# Antibody variants against a GIY-YIG nuclease family protein

The target is a GIY-YIG nuclease family protein, whose residues carry no prefix: MKGIYVLIILVDKNIDVNVGALGKISFKKGLYAYVGSAQNNLEKRVKRHFKKHKRSFWHIDYLLLKTHVKIVKVFYKDAGKAEECRVAEELNRKGAPITGFGSSDCKCKSHLIRIKDYWFLKESMEEMNS

The starting Fv, numbered sequentially along its heavy (H:) and light (L:) chains, is: VH: QLQLQESGPGLVKPSETLTLTCTVSGGSVSDNFYDWVWIRQPPGKGLEWIGHILIGGKTNYNPSLKSRVTVSVDTSKNQFSLKLNSVAATDTALYYCARTGLTSLGNAFDIWGQGTLVTVSS VL: QSALTQPASVSGSPGQSITISCTGTSSDVEDIYSISWYQQHPGKAPELMIYKDSKRLSGVSDRFSGSKSGNTASLTISGLQAEDEADYYCSSPGPDSTSVFGGGTKLTVL

The predicted pose of the binder on its target:
Amino acid sequence: MKGIYVLIILVDKNIDVNVGALGKISFKKGLYAYVGSAQNNLEKRVKRHFKKHKRSFWHIDYLLLKTHVKIVKVFYKDAGKAEECRVAEELNRKGAPITGFGSSDCKCKSHLIRIKDYWFLKESMEEMNS
Amino acid sequence: QLQLQESGPGLVKPSETLTLTCTVSGGSVSDNFYDWVWIRQPPGKGLEWIGHILIGGKTNYNPSLKSRVTVSVDTSKNQFSLKLNSVAATDTALYYCARTGLTSLGNAFDIWGQGTLVTVSS
Amino acid sequence: QSALTQPASVSGSPGQSITISCTGTSSDVEDIYSISWYQQHPGKAPELMIYKDSKRLSGVSDRFSGSKSGNTASLTISGLQAEDEADYYCSSPGPDSTSVFGGGTKLTVL
């Protein structure tokens, strides 16, 4: 599948995470939105990008490996990279961005944002079912 | 299949607090795909959206009721609840709990309880 | 005030077609005009009929159709039957992550 996606991530207690070159980041309990894009061959792309240590992909793995962290919703849209950045910018305006997270090739402050409400995503994107 | 059942007092005195509970059966109030909703209907009148609760506990309320209303979830009892403070005669209504369906269904209210009548009278 | 305006009542004879309108404001973002329609028979809970402006829920008769043009949505019922006599509500997303209902329309089958 090709397009952009937003992960809604629940952090169920305050935790500290070492996120590669970003260093130690404190995550408050709450909801977070992570914005990314997916191509048809995700495994092949992961192998290529992982070897080159691209920070945007690698950053989210540090967080998602933690015990008190889980993905609770996935939104998606058939759209390109420009839309990925636009959605990230809108989330940055509505929430508290984790500065520099996953944004090495985009002008926005972050692709991981602490949010209070995801309802506007339900209005503009599709939701992945179980 | 999933069902919703309202419970609570049928009669409440003015200025008191109304508390209603919706029991979810055949599914989980913690199901990540759904959001939980309260809607009311005064006798002979139309439907009024009261508010909802999202995953993570975020609530949004009808601006006309926002100062008096609280919606909450009790995962251990598989329930969600409505609390309405300082009730008046105009709060007499049939109260429904409902589910916000999947985004693929346009976030429509796809499952409703049968409703419970609450009368506010001294 | 409700952001969705419906006529208070409509009527028609058996076999006729009728249309119930639902008019919103044009000031909101386009995503909030995703309209759903509910049927409520006396003494019963509302039931979802139409979602995403025009899609019928499984089990809803194809006599019911929804459409939208501009900021007005329409529910059309063809081949009216006595059982169609009910109250009909439209609903849409509202401001600040809220939802709104129209005022409702009482359909009388003559």

All structures and outcomes here are computed predictions, and none has been tested by experiment.

## 1. H:N32L

H:N32L is predicted to be strongly unfavorable for binding relative to the starting design, the initial baseline. In CDR-H1, H:N32 rests against V72 and hydrogen-bonds to its backbone, while its own backbone bonds to K73. The variant cannot be placed reliably on the target. Leucine is similar in size but lacks the amide, which suggests that the side-chain hydrogen bond matters.

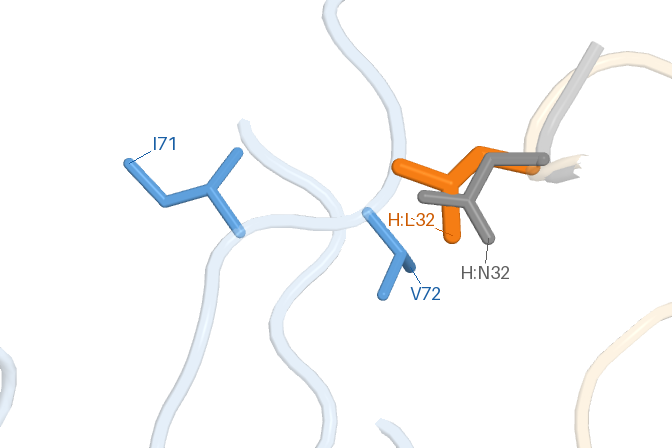
H:N32L is laid onto the earlier pose, with the old side chain gray, the new one orange, and target I71 and V72 blue. In every panel, a dashed line is a polar contact in that particular model; only those that persist from model to model count as bonds in the text.

## 2. H:G101L

Next to the baseline, the H:G101L variant is predicted to bind far worse. H:G101, in CDR-H3, only grazes K122, and the leucine variant yields no dependable pose. The loop may need glycine's small size or backbone freedom, although the contacts do not establish this.

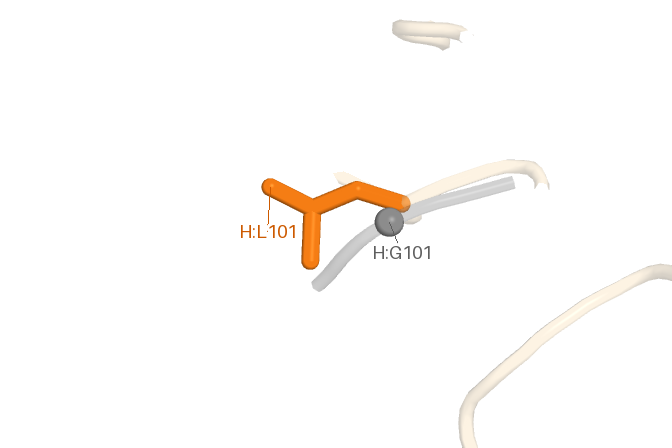
H:G101L is laid onto the earlier pose, with no target residue near enough to draw.

## 3. H:I55L

If H:I55L is introduced, binding is expected to weaken. H:I55, in CDR-H2, lies against V72, K73 and Y118, and its backbone hydrogen-bonds to Y118. With leucine, the binding geometry is uncertain. Because the two side chains are isomers, shape is the likely issue: this patch may prefer branching at the β-carbon.

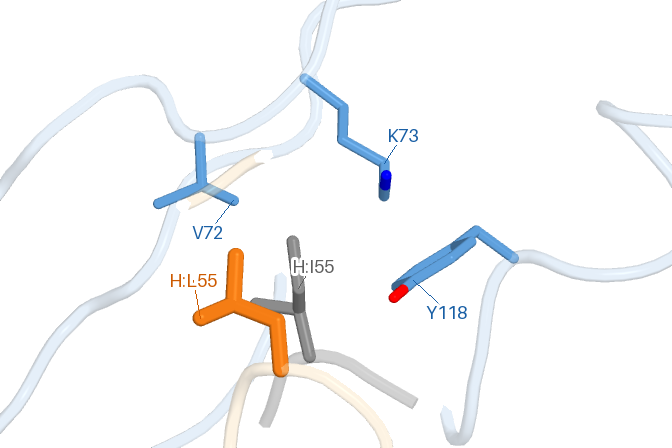
H:I55L is shown with target V72, K73 and Y118.

## 4. L:E30R

Predicted affinity increases following L:E30R, and this variant becomes the baseline. Neither glutamate nor arginine makes a persistent target contact from this CDR-L1 position, though elsewhere H:T103 gains packing against E126 and E127. Reversing the charge could alter longer-range electrostatics, but no direct contact explains the improvement.

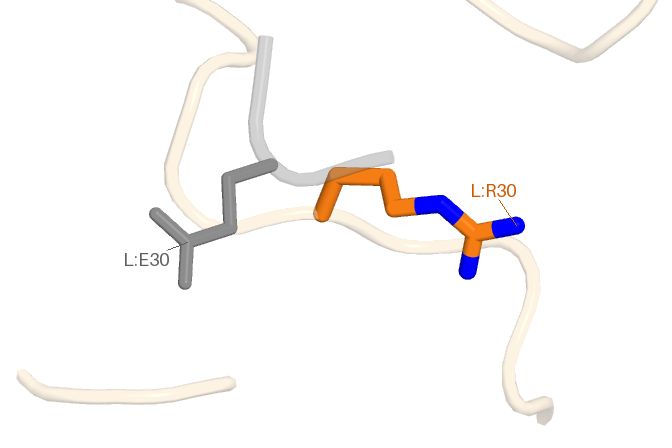
L:E30R is shown with no target residue within drawing distance.

## 5. L:G94D

L:G94D is computed to be highly unfavorable for binding. L:G94, in CDR-L3, brushes E123, and the variant has no well-defined pose. Aspartate would bring a negative charge near that glutamate and restrict the loop's backbone, and either effect could be responsible.

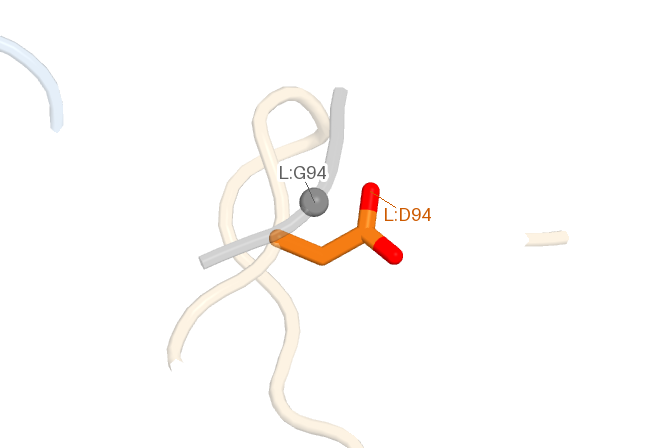
L:G94D appears without target residues, none being close enough to draw.

## 6. H:I55F/H:N60D

Compared with the baseline, the H:I55F/H:N60D variant is modelled as binding worse. Both edits lie in CDR-H2. Phenylalanine keeps isoleucine's contact with V72 but loses those with K73 and Y118, including the backbone hydrogen bond. H:N60 hydrogen-bonds to D117, whereas aspartate finds no stable partner, plausibly because the carboxylates repel.

Elsewhere, the salt bridge from H:D35 to K122 disappears, while new hydrogen bonds join H:K58 to K116 and H:G101 to K122. The decline cannot be assigned to either edit alone.

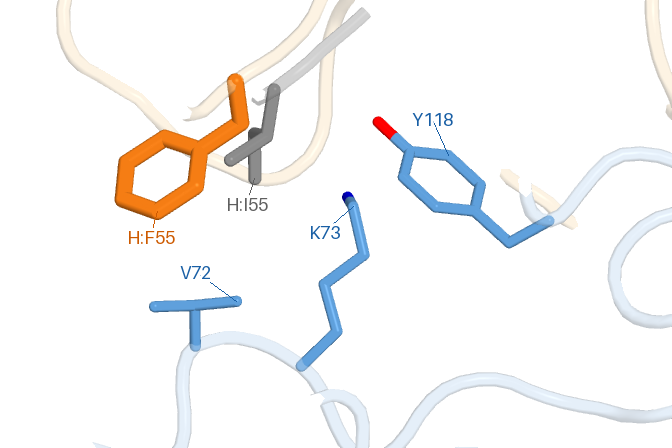
H:I55F is shown beside target V72, K73 and Y118.

## 7. H:G56M/H:N60G

If H:G56M/H:N60G is introduced, binding is expected to weaken sharply. In the baseline's CDR-H2, H:G56 lightly touches L31 and H:N60 hydrogen-bonds to D117. No trustworthy complex emerges for the variant. Methionine may crowd L31, and glycine cannot supply asparagine's side-chain bond, but the two effects are not separated here.

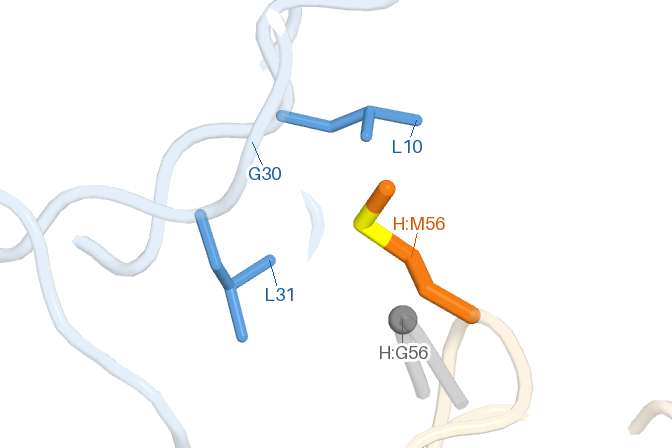
H:G56M is shown with target L10, G30 and L31.

## 8. L:S97N

Computed affinity falls far below the baseline following L:S97N. L:S97, in CDR-L3, hydrogen-bonds to D117 and sits against W119. The variant's contacts cannot be assigned with confidence. Asparagine also forms hydrogen bonds, so the site probably depends on the short reach and small volume of serine.

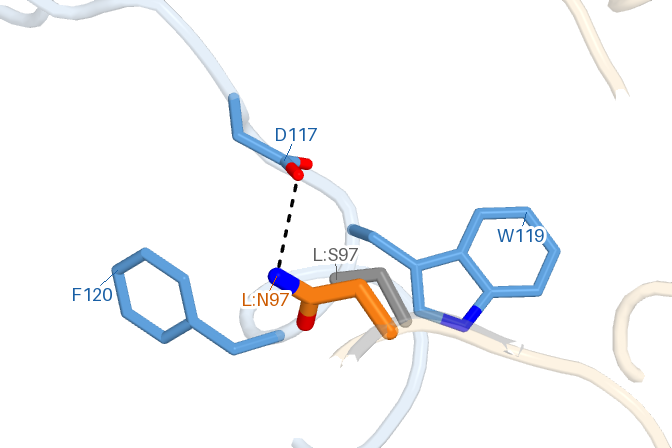
L:S97N is shown with target D117, W119 and F120.

## 9. H:T103S

H:T103S is predicted to be strongly favorable for binding and joins L:E30R in the baseline. In CDR-H3, threonine hydrogen-bonds to K122 and E127 and packs against both, as well as E126. Serine retains the E127 bond and the packing with K122 and E127.

The pose also shifts. Packing is gained between H:D35 and Y118, H:L54 and D117, and H:F33 and E127, but lost between H:N32 and V72, H:L54 and W119, and H:F33 and S130. Removing a methyl group while keeping the hydroxyl may let the whole interface settle more comfortably.

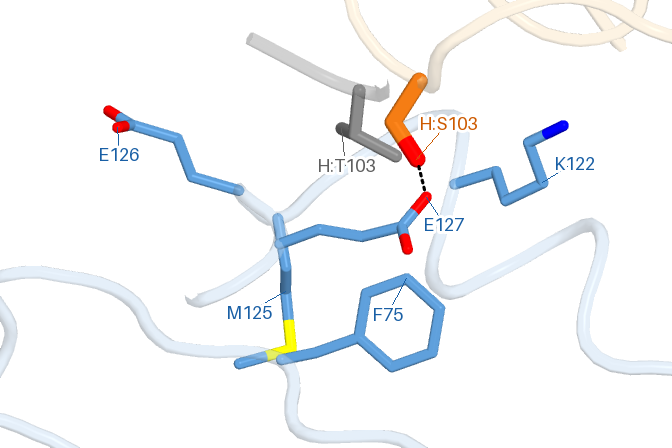
H:T103S is shown among target F75, K122, M125, E126 and E127.

## 10. L:S99M

Against the new baseline, the L:S99M variant is predicted to bind much worse. L:S99, in CDR-L3, scarcely reaches W119, whereas methionine packs against it. H:L54 also regains W119, and H:K58 trades L31 for D117, but H:D35 loses its packing with Y118 and H:F33 with E127. The rearrangement may cost more than the added contact provides.

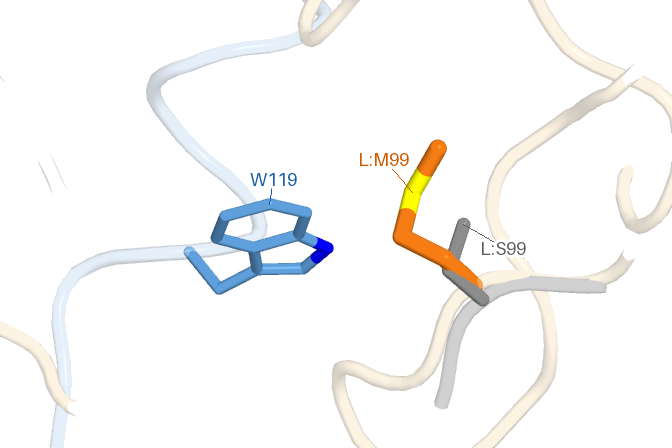
L:S99M is shown beside target W119, with the old binder laid onto the new pose.

## 11. H:D35F

Introducing H:D35F is expected to weaken binding severely. H:D35, in CDR-H1, both hydrogen-bonds to Y118 and rests against it. The variant has no reliable placement. Phenylalanine removes the hydrogen-bond acceptor and probably forces too large a ring into a polar site.

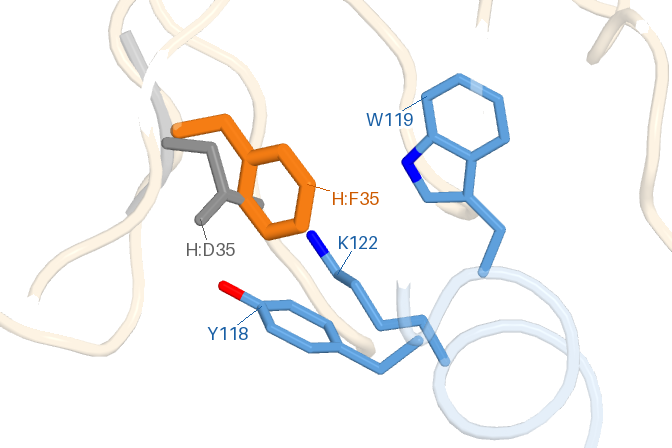
H:D35F is laid onto the earlier pose near target Y118, W119 and K122.

## 12. H:I55W

Predicted affinity decreases greatly from the baseline following H:I55W. Isoleucine contacts V72 and Y118 and keeps its backbone bond to Y118, while tryptophan leaves the pose unresolved. Together with the leucine and phenylalanine variants, this suggests that the patch suits a compact, β-branched side chain better than a large hydrophobic one.

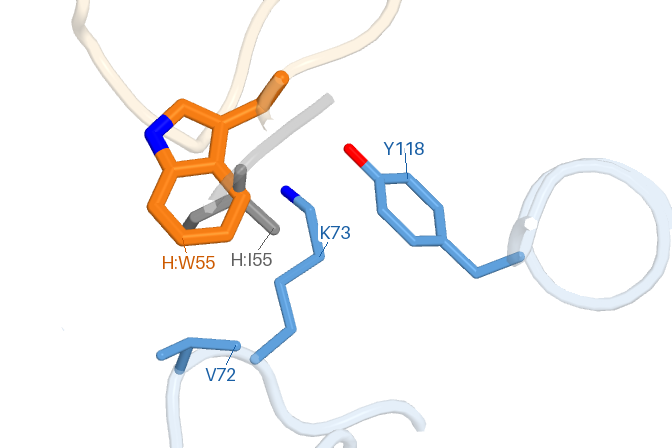
H:I55W is shown against target V72, K73 and Y118.

## 13. H:H52V

H:H52V is modelled as favorable for binding and is carried into the baseline. Both histidine and valine pack against W119 from this CDR-H2 position. With valine, H:L54 also reaches W119, and L:I32 meets F120. A smaller, nonpolar side chain may allow both chains to close around these aromatic target residues.

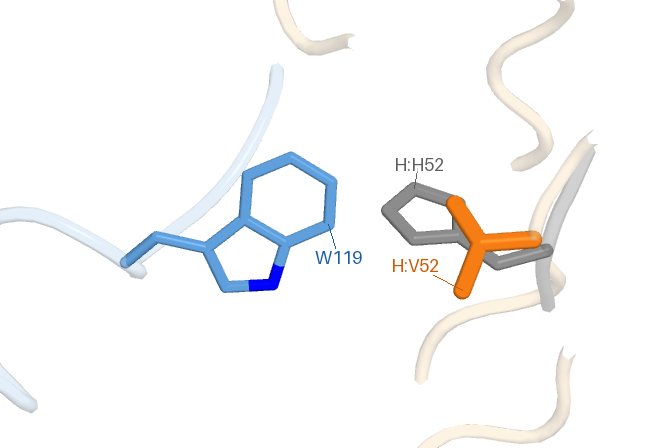
H:H52V is shown next to target W119.

## 14. H:F33R/H:I55V

The H:F33R/H:I55V variant is predicted to bind better than the baseline and replaces it. In CDR-H1, H:F33 lies against E127, M128 and N129, whereas arginine only skims K73 and E127. Valine preserves isoleucine's packing with V72, K73 and Y118 and the backbone bond to Y118, consistent with a preference for β-branching.

Elsewhere, the H:G106 backbone gains a hydrogen bond to K122, and L:R30 approaches R93, a potentially repulsive pairing. These contacts do not clearly explain the gain, and neither edit can be credited separately.

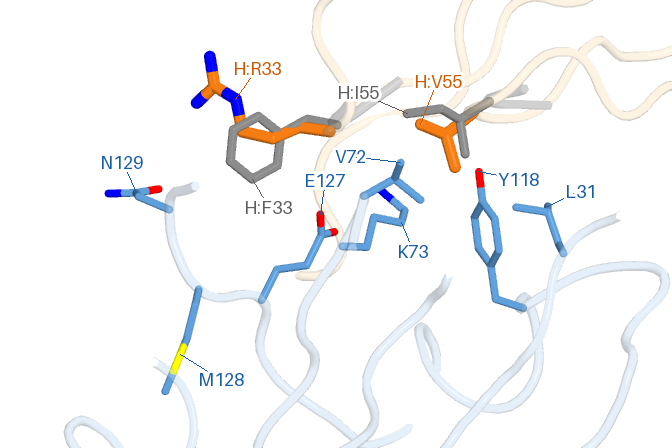
H:F33R/H:I55V is shown with target L31, V72, K73, Y118, E127, M128 and N129.

## 15. L:S99Q

If L:S99Q is introduced, binding is expected to stay about the same, so the baseline keeps serine. Glutamine turns serine's marginal contact with W119 into packing. Methionine does so too and fares far worse, so reaching W119 from here brings no evident benefit in itself. Glutamine's polarity may make it easier to accommodate.

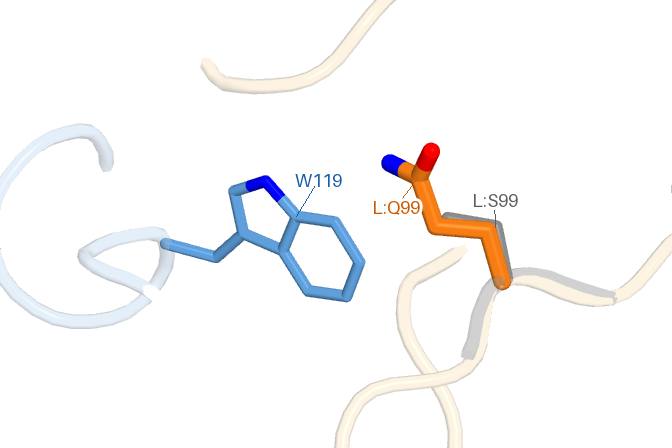
L:S99Q is shown beside target W119.

## The final design and the target's preferences

The best design combines H:F33R/H:H52V/H:I55V/H:T103S with L:E30R and is predicted to bind far better than the start, in a confidently modelled complex.

Its sequence is: VH: QLQLQESGPGLVKPSETLTLTCTVSGGSVSDNRYDWVWIRQPPGKGLEWIGVILVGGKTNYNPSLKSRVTVSVDTSKNQFSLKLNSVAATDTALYYCARTGLSSLGNAFDIWGQGTLVTVSS VL: QSALTQPASVSGSPGQSITISCTGTSSDVRDIYSISWYQQHPGKAPELMIYKDSKRLSGVSDRFSGSKSGNTASLTISGLQAEDEADYYCSSPGPDSTSVFGGGTKLTVL

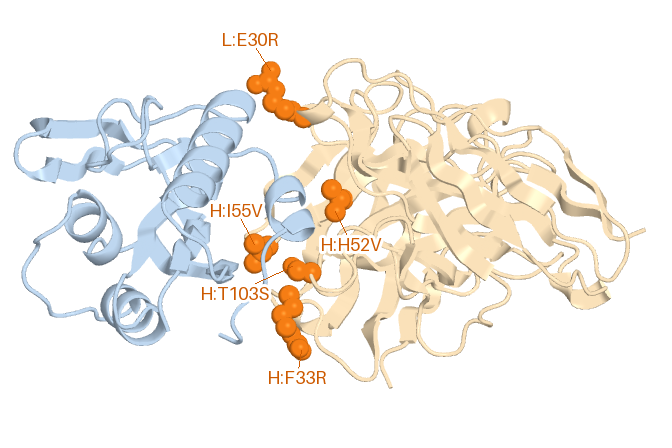
The final complex shows the target in pale blue and the binder in pale orange, with side chains that differ from the start as orange spheres.

The predicted interface centers on the target stretch from K116 to E123, flanked by V72 and K73, by E127, and by R93 and K94. Around Y118 and W119, the predictions favor modest aliphatic side chains: valine at H:52, leucine at H:54, and β-branched valine or isoleucine at H:55. H:N107, L:Y33 and L:P93 also enclose W119.

Around this core, they favor short polar side chains: H:N32 for the V72 backbone, H:D35 for Y118, H:S103 for E127, L:S97 for D117, and probably a neutral amide at H:60 beside K116 and D117. Glycines H:G101 and H:G106 engage K122 through their backbones. In CDR-L1, L:D31 forms a salt bridge with R93, L:Y33 bonds to K94 and L:S34 to E123, although no variant tests these residues. Arginine is preferred to glutamate at L:30, for reasons that remain unclear.

The predictions argue against hydrophobic replacements at H:32, H:35 and L:99, leucine or aromatic rings at H:55, and a longer side chain at L:97. They also favor keeping glycine at H:101, L:94 and, less certainly, H:56, since a residue that hardly contacts the target can still be costly to replace.